User: The target is 4-carboxymuconolactone decarboxylase from Pseudomonadota: MQGRSRCATGVRAGRDGCSPQPELPMSDQPTVARKAFGHIAPALAAYTDDILFGEVWQRPGLSPRDRSLITVASLIALYRTNELPFHLKKALENGIGRDELIEVITHLAFYSGWPTANTALTIAQRVFDEASA

The starting nanobody, numbered sequentially, is: QVQLVESGGGLVQAGGSLRLSCTASGRTFFIYAMAWFRQAPGKEREFLATVITFDGATYYMDSVKGRFTISRDKGKNTVYLQMDSLKPEDTAVYYCTAVNFDPNGEEYWGQGTQVTVSS

Predicted starting complex, target first:
């Protein structure tokens, strides 16, 4: 097979019938996950940058604002405190105001528990302080 | 802006040890990972090890696993690279890096510190 797309070992594009891999322009794709852990987990980093942020977050069925609201709410409720600062900052960039994020936290105290909401509030205050500085 | 300052490089005989350090200052809250790279003359830059700041998880390239240890002092925003059983092929400039994990995240690099391993 000549001129075929490239496959992994045992499945080959171009030479042995593998399907072509789509090629996305690298200049249009986020690189945050690649910078953070691409050297360790290149597939996970590529899926995070290209699929999660480059495709899922770009789907028209929810606005970027709405995607940030549900993501922040999920991280708060599941107590994913390590990922919460990233998504609070992304929510601000997607047009969600600080008062709205405080309202989300307040709301979730009644559904996800008071200690969870207090932790989210502490993290949010640090994110807001860093954004104003 | 994050600033990184490396120290601890120098000349060492094969089989010896060195400990590099790197201190981050500035807007450090969003730093997700700190890492060590090296670059020998005429070679491409090579990733060595990283530490994830929020849980301390560490990852190493196979070529240095068992010889190099990355660690972090949370209170000082300092990452270390303990290098044991050094070989002449470890001779390089060693760079500390930091990566913000935020939507507009940047990658920060120190100035580098020279490590020379003599035969």

Expert: All structures and binding changes here are computed, not measured, and reflect how a prediction model judges each design's interface.

User: The first design edits the binder with F29->S in CDR1 and F101->S in CDR3. The start has no reliable pose, so their contacts are unknown. Does this outperform it?

Expert: No, it is predicted to underperform. Two aromatic rings give way to small polar side chains, and the pose stays uncertain.

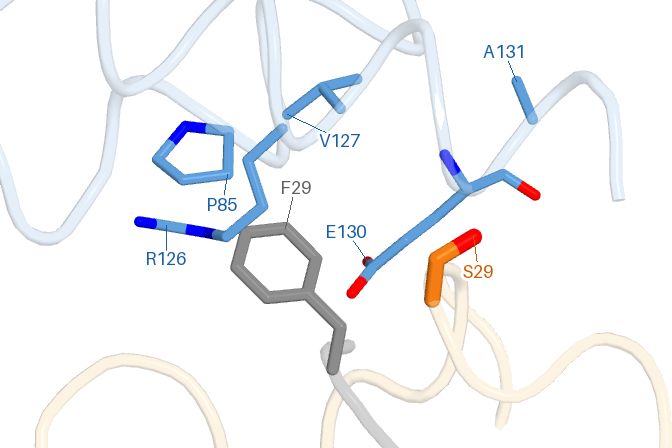
F29->S near target P85, V127 and E130, with the old side chain gray, the new one orange and target residues blue. In every panel, a dashed line is a polar contact in that particular model; the description keeps to bonds found in a majority of the models.

User: Back on the start, how would you rate A33->Y in CDR1 with P103->A and N104->F in CDR3?

Expert: They hurt predicted binding. Despite two added rings, no dependable pose emerges to explain why.

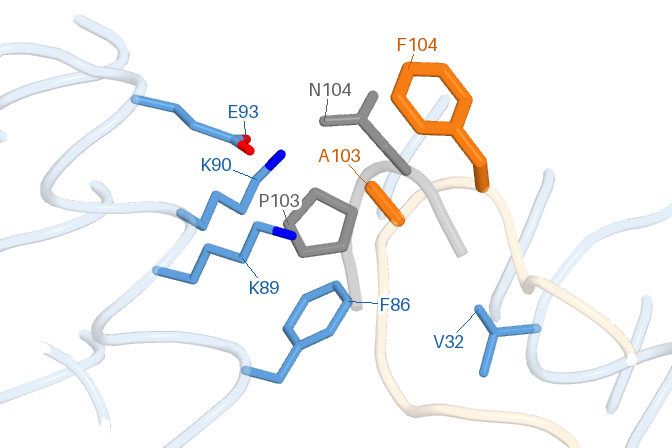
P103->A and N104->F near target F86, K89 and K90.

User: Is F29->V with F101->L likely to be harmful?

Expert: Yes, the model suggests so. Both positions stay hydrophobic, though smaller, and the binder's placement remains unclear.

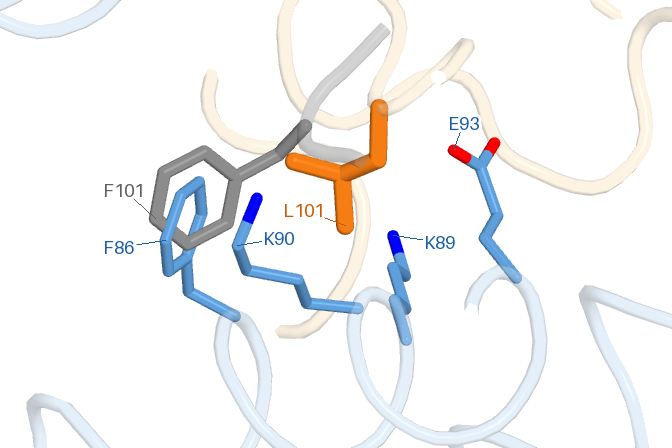
F101->L near target F86, K89 and E93, with the old binder laid onto the new pose.

User: Do F29->W and Y32->N, both in CDR1, undermine the starting design?

Expert: Yes, predicted binding falls. One ring grows and another disappears, with no trustworthy contacts to interpret.

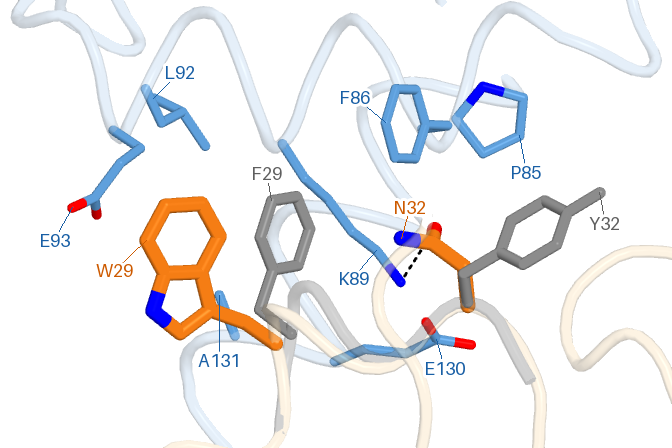
F29->W and Y32->N near target P85, F86 and K89, with the old binder laid onto the new pose.

User: If we paired F29->W with V99->Q in CDR3, should we expect improvement?

Expert: No, expect a decline. The pose is again unresolved, so neither the bulkier ring nor the polar glutamine can be singled out.

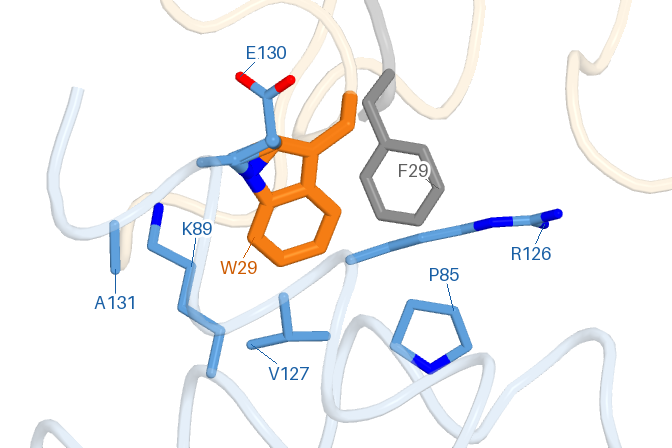
F29->W near target P85, K89 and E130.

User: Do F29->L and V99->P make the binder stickier?

Expert: No, it is modelled as less sticky. Proline restricts the backbone, but without a settled pose the cause is unknown.

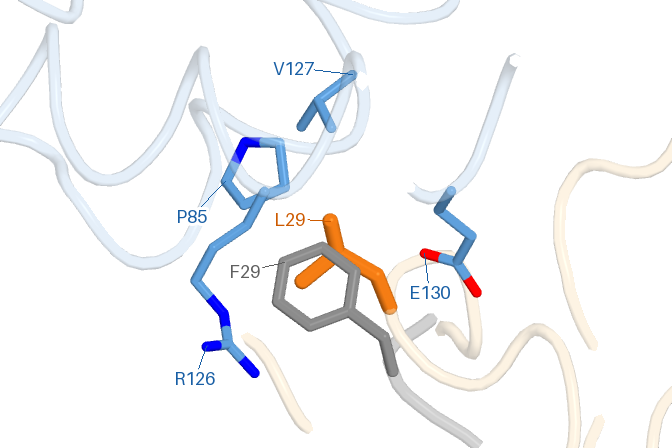
F29->L near target P85, R126 and V127.

User: Does F101->L with P103->Y outperform the start?

Expert: No, predicted performance is on par. Moving a ring along CDR3 yields no convincing pose, and the start remains the best design so far.

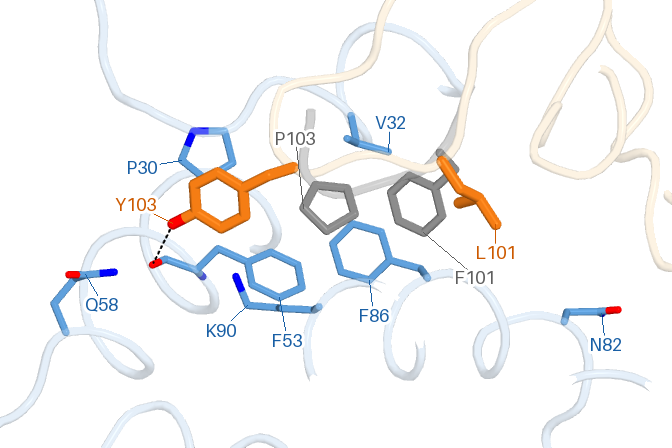
P103->Y and F101->L near target V32, F53 and F86.

User: How would you rate F54->N in CDR2 with D102->T in CDR3, neither with known contacts?

Expert: They help predicted binding, and both carry forward. A credible pose appears: binder N54 packs against and hydrogen-bonds to target N82, while binder T102 rests on target K89. The new hydrogen bond or the loss of a negative charge may help, but the edits arrive together.

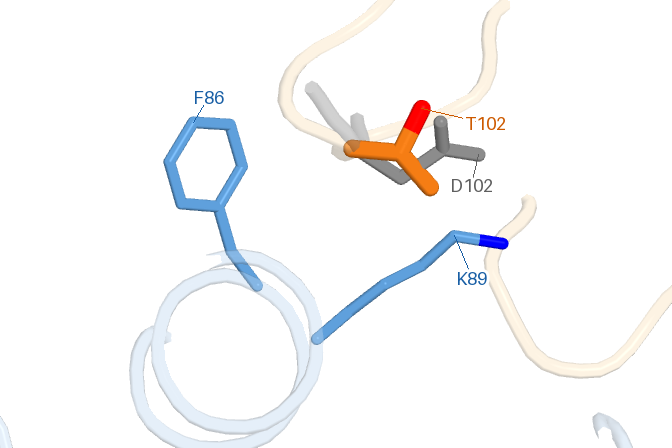
D102->T near target F86 and K89.

User: Next come N54->F, D55->S and F101->S. Binder N54 bonds to target N82, binder D55 has no steady partner, and binder F101 lies against target V32, E83 and F86. Is this likely to be harmful?

Expert: Yes, predicted binding drops sharply, and the pose becomes uncertain. Removing a hydrogen bond and an aromatic contact together may leave this arrangement too little support.

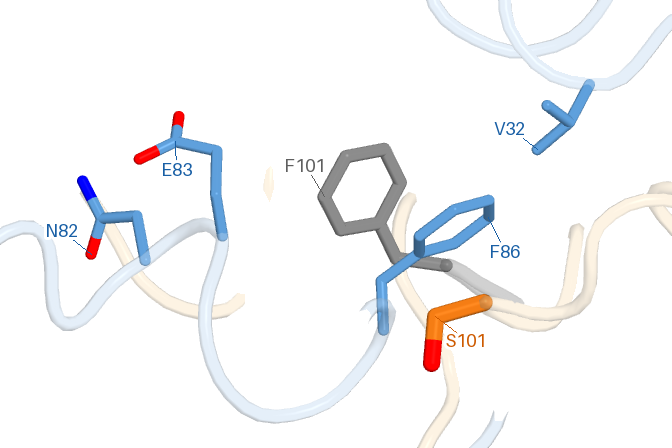
F101->S near target V32, E83 and F86.

User: Now take D55->S with T102->Y, replacing the unengaged aspartate and the threonine on target K89. Does that undermine the best design so far?

Expert: No, it is predicted to build on it, and both edits are kept. Binder S55 meets target N82, while binder Y102 packs against and hydrogen-bonds to target E93. Tyrosine's reach and the removal of a charge near an acidic surface could both contribute.

The pose also shifts. Binder F29 and F30 leave target P85, and F29 trades target R126 for K89 and A131, its backbone hydrogen-bonding to K89.

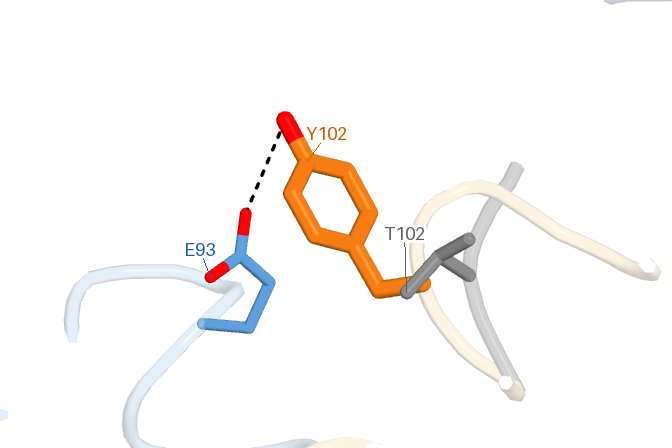
T102->Y near target E93, with the old binder laid onto the new pose.

User: Binder F29 now touches target K89, V127, E130 and A131, while binder N104 has no lasting contact. With F29->D and N104->D, should we expect improvement?

Expert: No, expect a steep decline, with no reliable pose. Aspartate probably cannot replace the ring's packing and may repel target E130, though the edit at 104 could also matter.

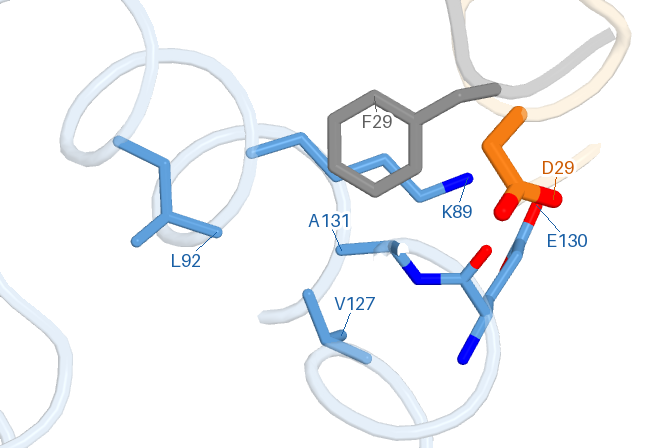
F29->D near target K89, V127 and E130, with the variant laid onto the earlier pose.

User: What about F29->S with N54->F? F29 has those same partners, and binder N54 now sits against target P85, F86 and K89, hydrogen-bonding to the lysine. Is this stickier?

Expert: No, it is predicted to be far less sticky, and its placement is unclear. Both positions that grip target K89 change at once, which plausibly loosens that part of the interface.

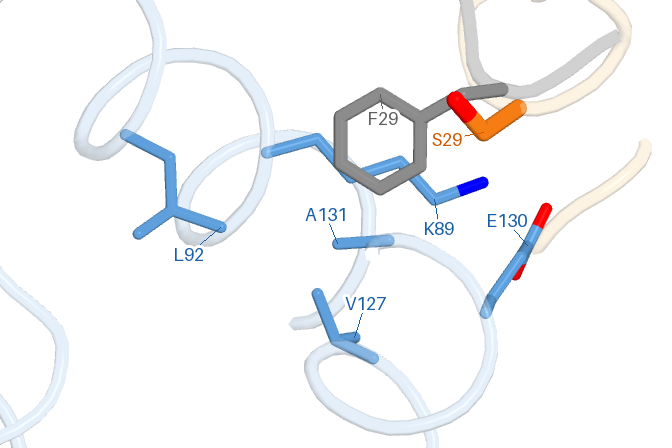
F29->S near target K89, V127 and A131, with the variant laid onto the earlier pose.

User: Suppose N54->F comes with N100->G instead, where binder N100 only grazes target V32. Does that outperform the best design so far?

Expert: No, it underperforms badly in the prediction. Binder F54 settles against target E83, P85 and F86 without the hydrogen bond to K89, and binder G100 still just brushes target V32. These contacts do not explain so large a fall; glycine might make CDR3 too flexible.

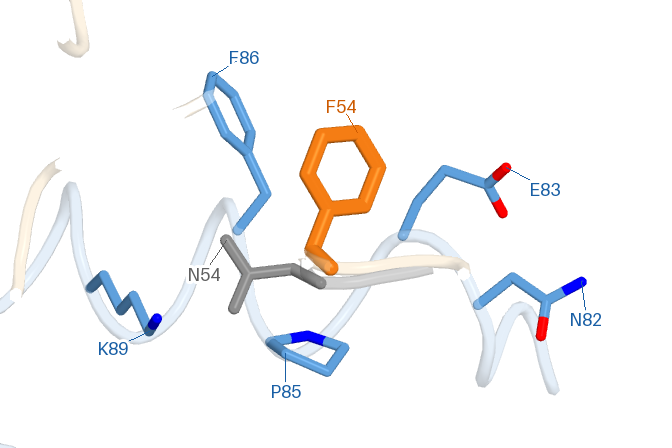
N54->F near target E83, P85, F86 and K89.

User: How would you rate F29->S, F30->S and N54->F together? Binder F29 and N54 both hold target K89, and binder F30 leans on target E93.

Expert: They hurt predicted binding severely, leaving no dependable pose. Stripping both neighboring rings from CDR1 probably costs packing, though the third edit prevents a clean attribution.

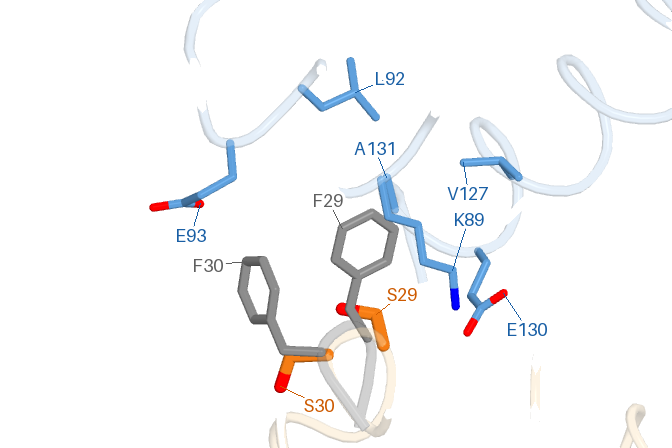
F29->S and F30->S near target K89, E93 and V127, with the variant laid onto the earlier pose.

User: Consider F30->S, N54->F and F101->S. Binder F30 rests on target E93, binder N54 on target P85, F86 and K89, and binder F101 on target F86 and K89. Is this likely to be harmful?

Expert: No, it is predicted to be beneficial, and all three carry forward. Binder F54 covers target E83, P85 and F86. Binder S30 only skims target E93, and binder S101 skims target V32 and F86.

Binder Y102 leaves target E93 to pack against target V32 and F53 and hydrogen-bond to D49. The smaller residue at 101 may let CDR3 rearrange, giving tyrosine hydrophobic surroundings and a partner for its hydroxyl. Each edit also appears in poorer designs, so the gain seems to depend on the combination.

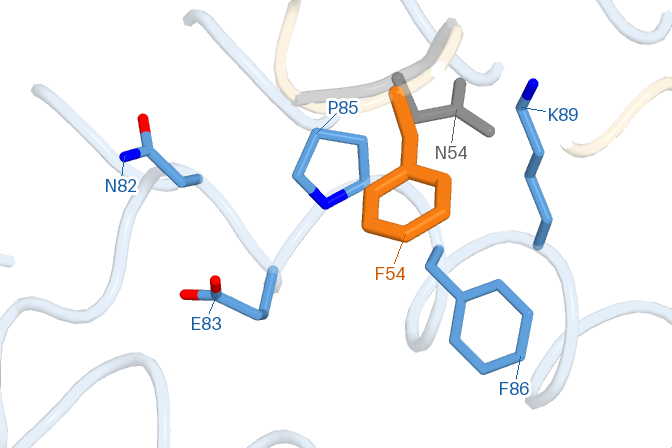
N54->F near target E83, P85 and F86.

User: Do S101->Q and Y102->K undermine that design? Binder S101 makes only glancing contacts, while binder Y102 nestles among target P30, V32, D49, F53 and F86, bonding to D49.

Expert: Yes, predicted binding falls steeply, and no reliable pose remains. Lysine could in principle pair with target D49, but lacks a ring for the hydrophobic residues around it. Glutamine may also crowd the loop.

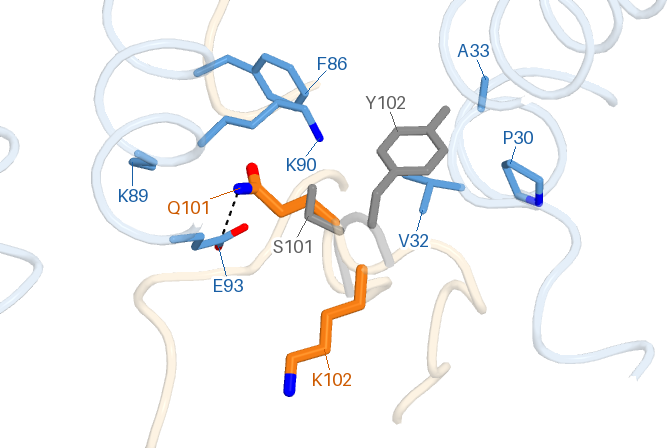
Y102->K and S101->Q near target P30, V32 and F86.

User: Which design is best overall, and what does this target want?

Expert: The best carries F30->S, D55->S, F101->S and D102->Y relative to the start, with F54 restored: QVQLVESGGGLVQAGGSLRLSCTASGRTFSIYAMAWFRQAPGKEREFLATVITFSGATYYMDSVKGRFTISRDKGKNTVYLQMDSLKPEDTAVYYCTAVNSYPNGEEYWGQGTQVTVSS

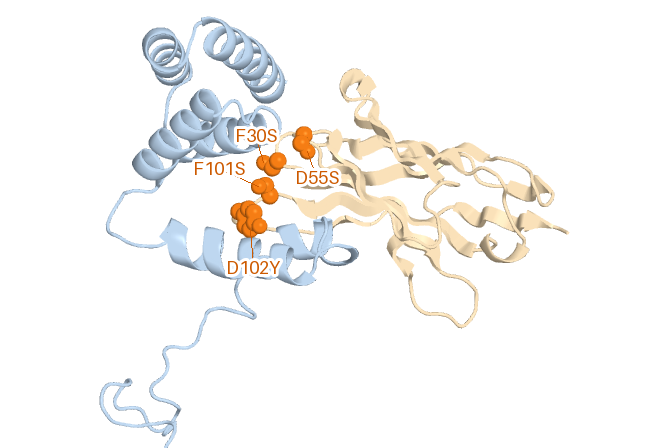
The final complex, target pale blue and binder pale orange, with side chains that differ from the start as orange spheres.

It is predicted to bind far better than the start, with moderate confidence in its largely helical site on the target.

The predictions favor aromatic side chains at three binder positions. F29 packs against target K89, E130 and A131, with a backbone hydrogen bond to K89. F54 covers target E83, P85 and F86. Y102 combines packing on target P30, V32, F53 and F86 with a hydrogen bond to D49. Alongside these, small uncharged serines suit binder positions 30, 55 and 101, with S55 against target N82.

Unchanged residues complete the interface. Binder Y32, A33 and T50 gather around target A36, with T50 hydrogen-bonding to its backbone. Binder framework residues F37 and F47 meet target H39, binder F47 and Y59 meet target I40, and binder V99 and E107 meet target K35.

The predictions argue against replacing binder F29, since every design doing so fares worse. They also disfavor glycine at 100, and glutamine at 101 with lysine at 102. No edit is tested alone, so these preferences apply to combinations.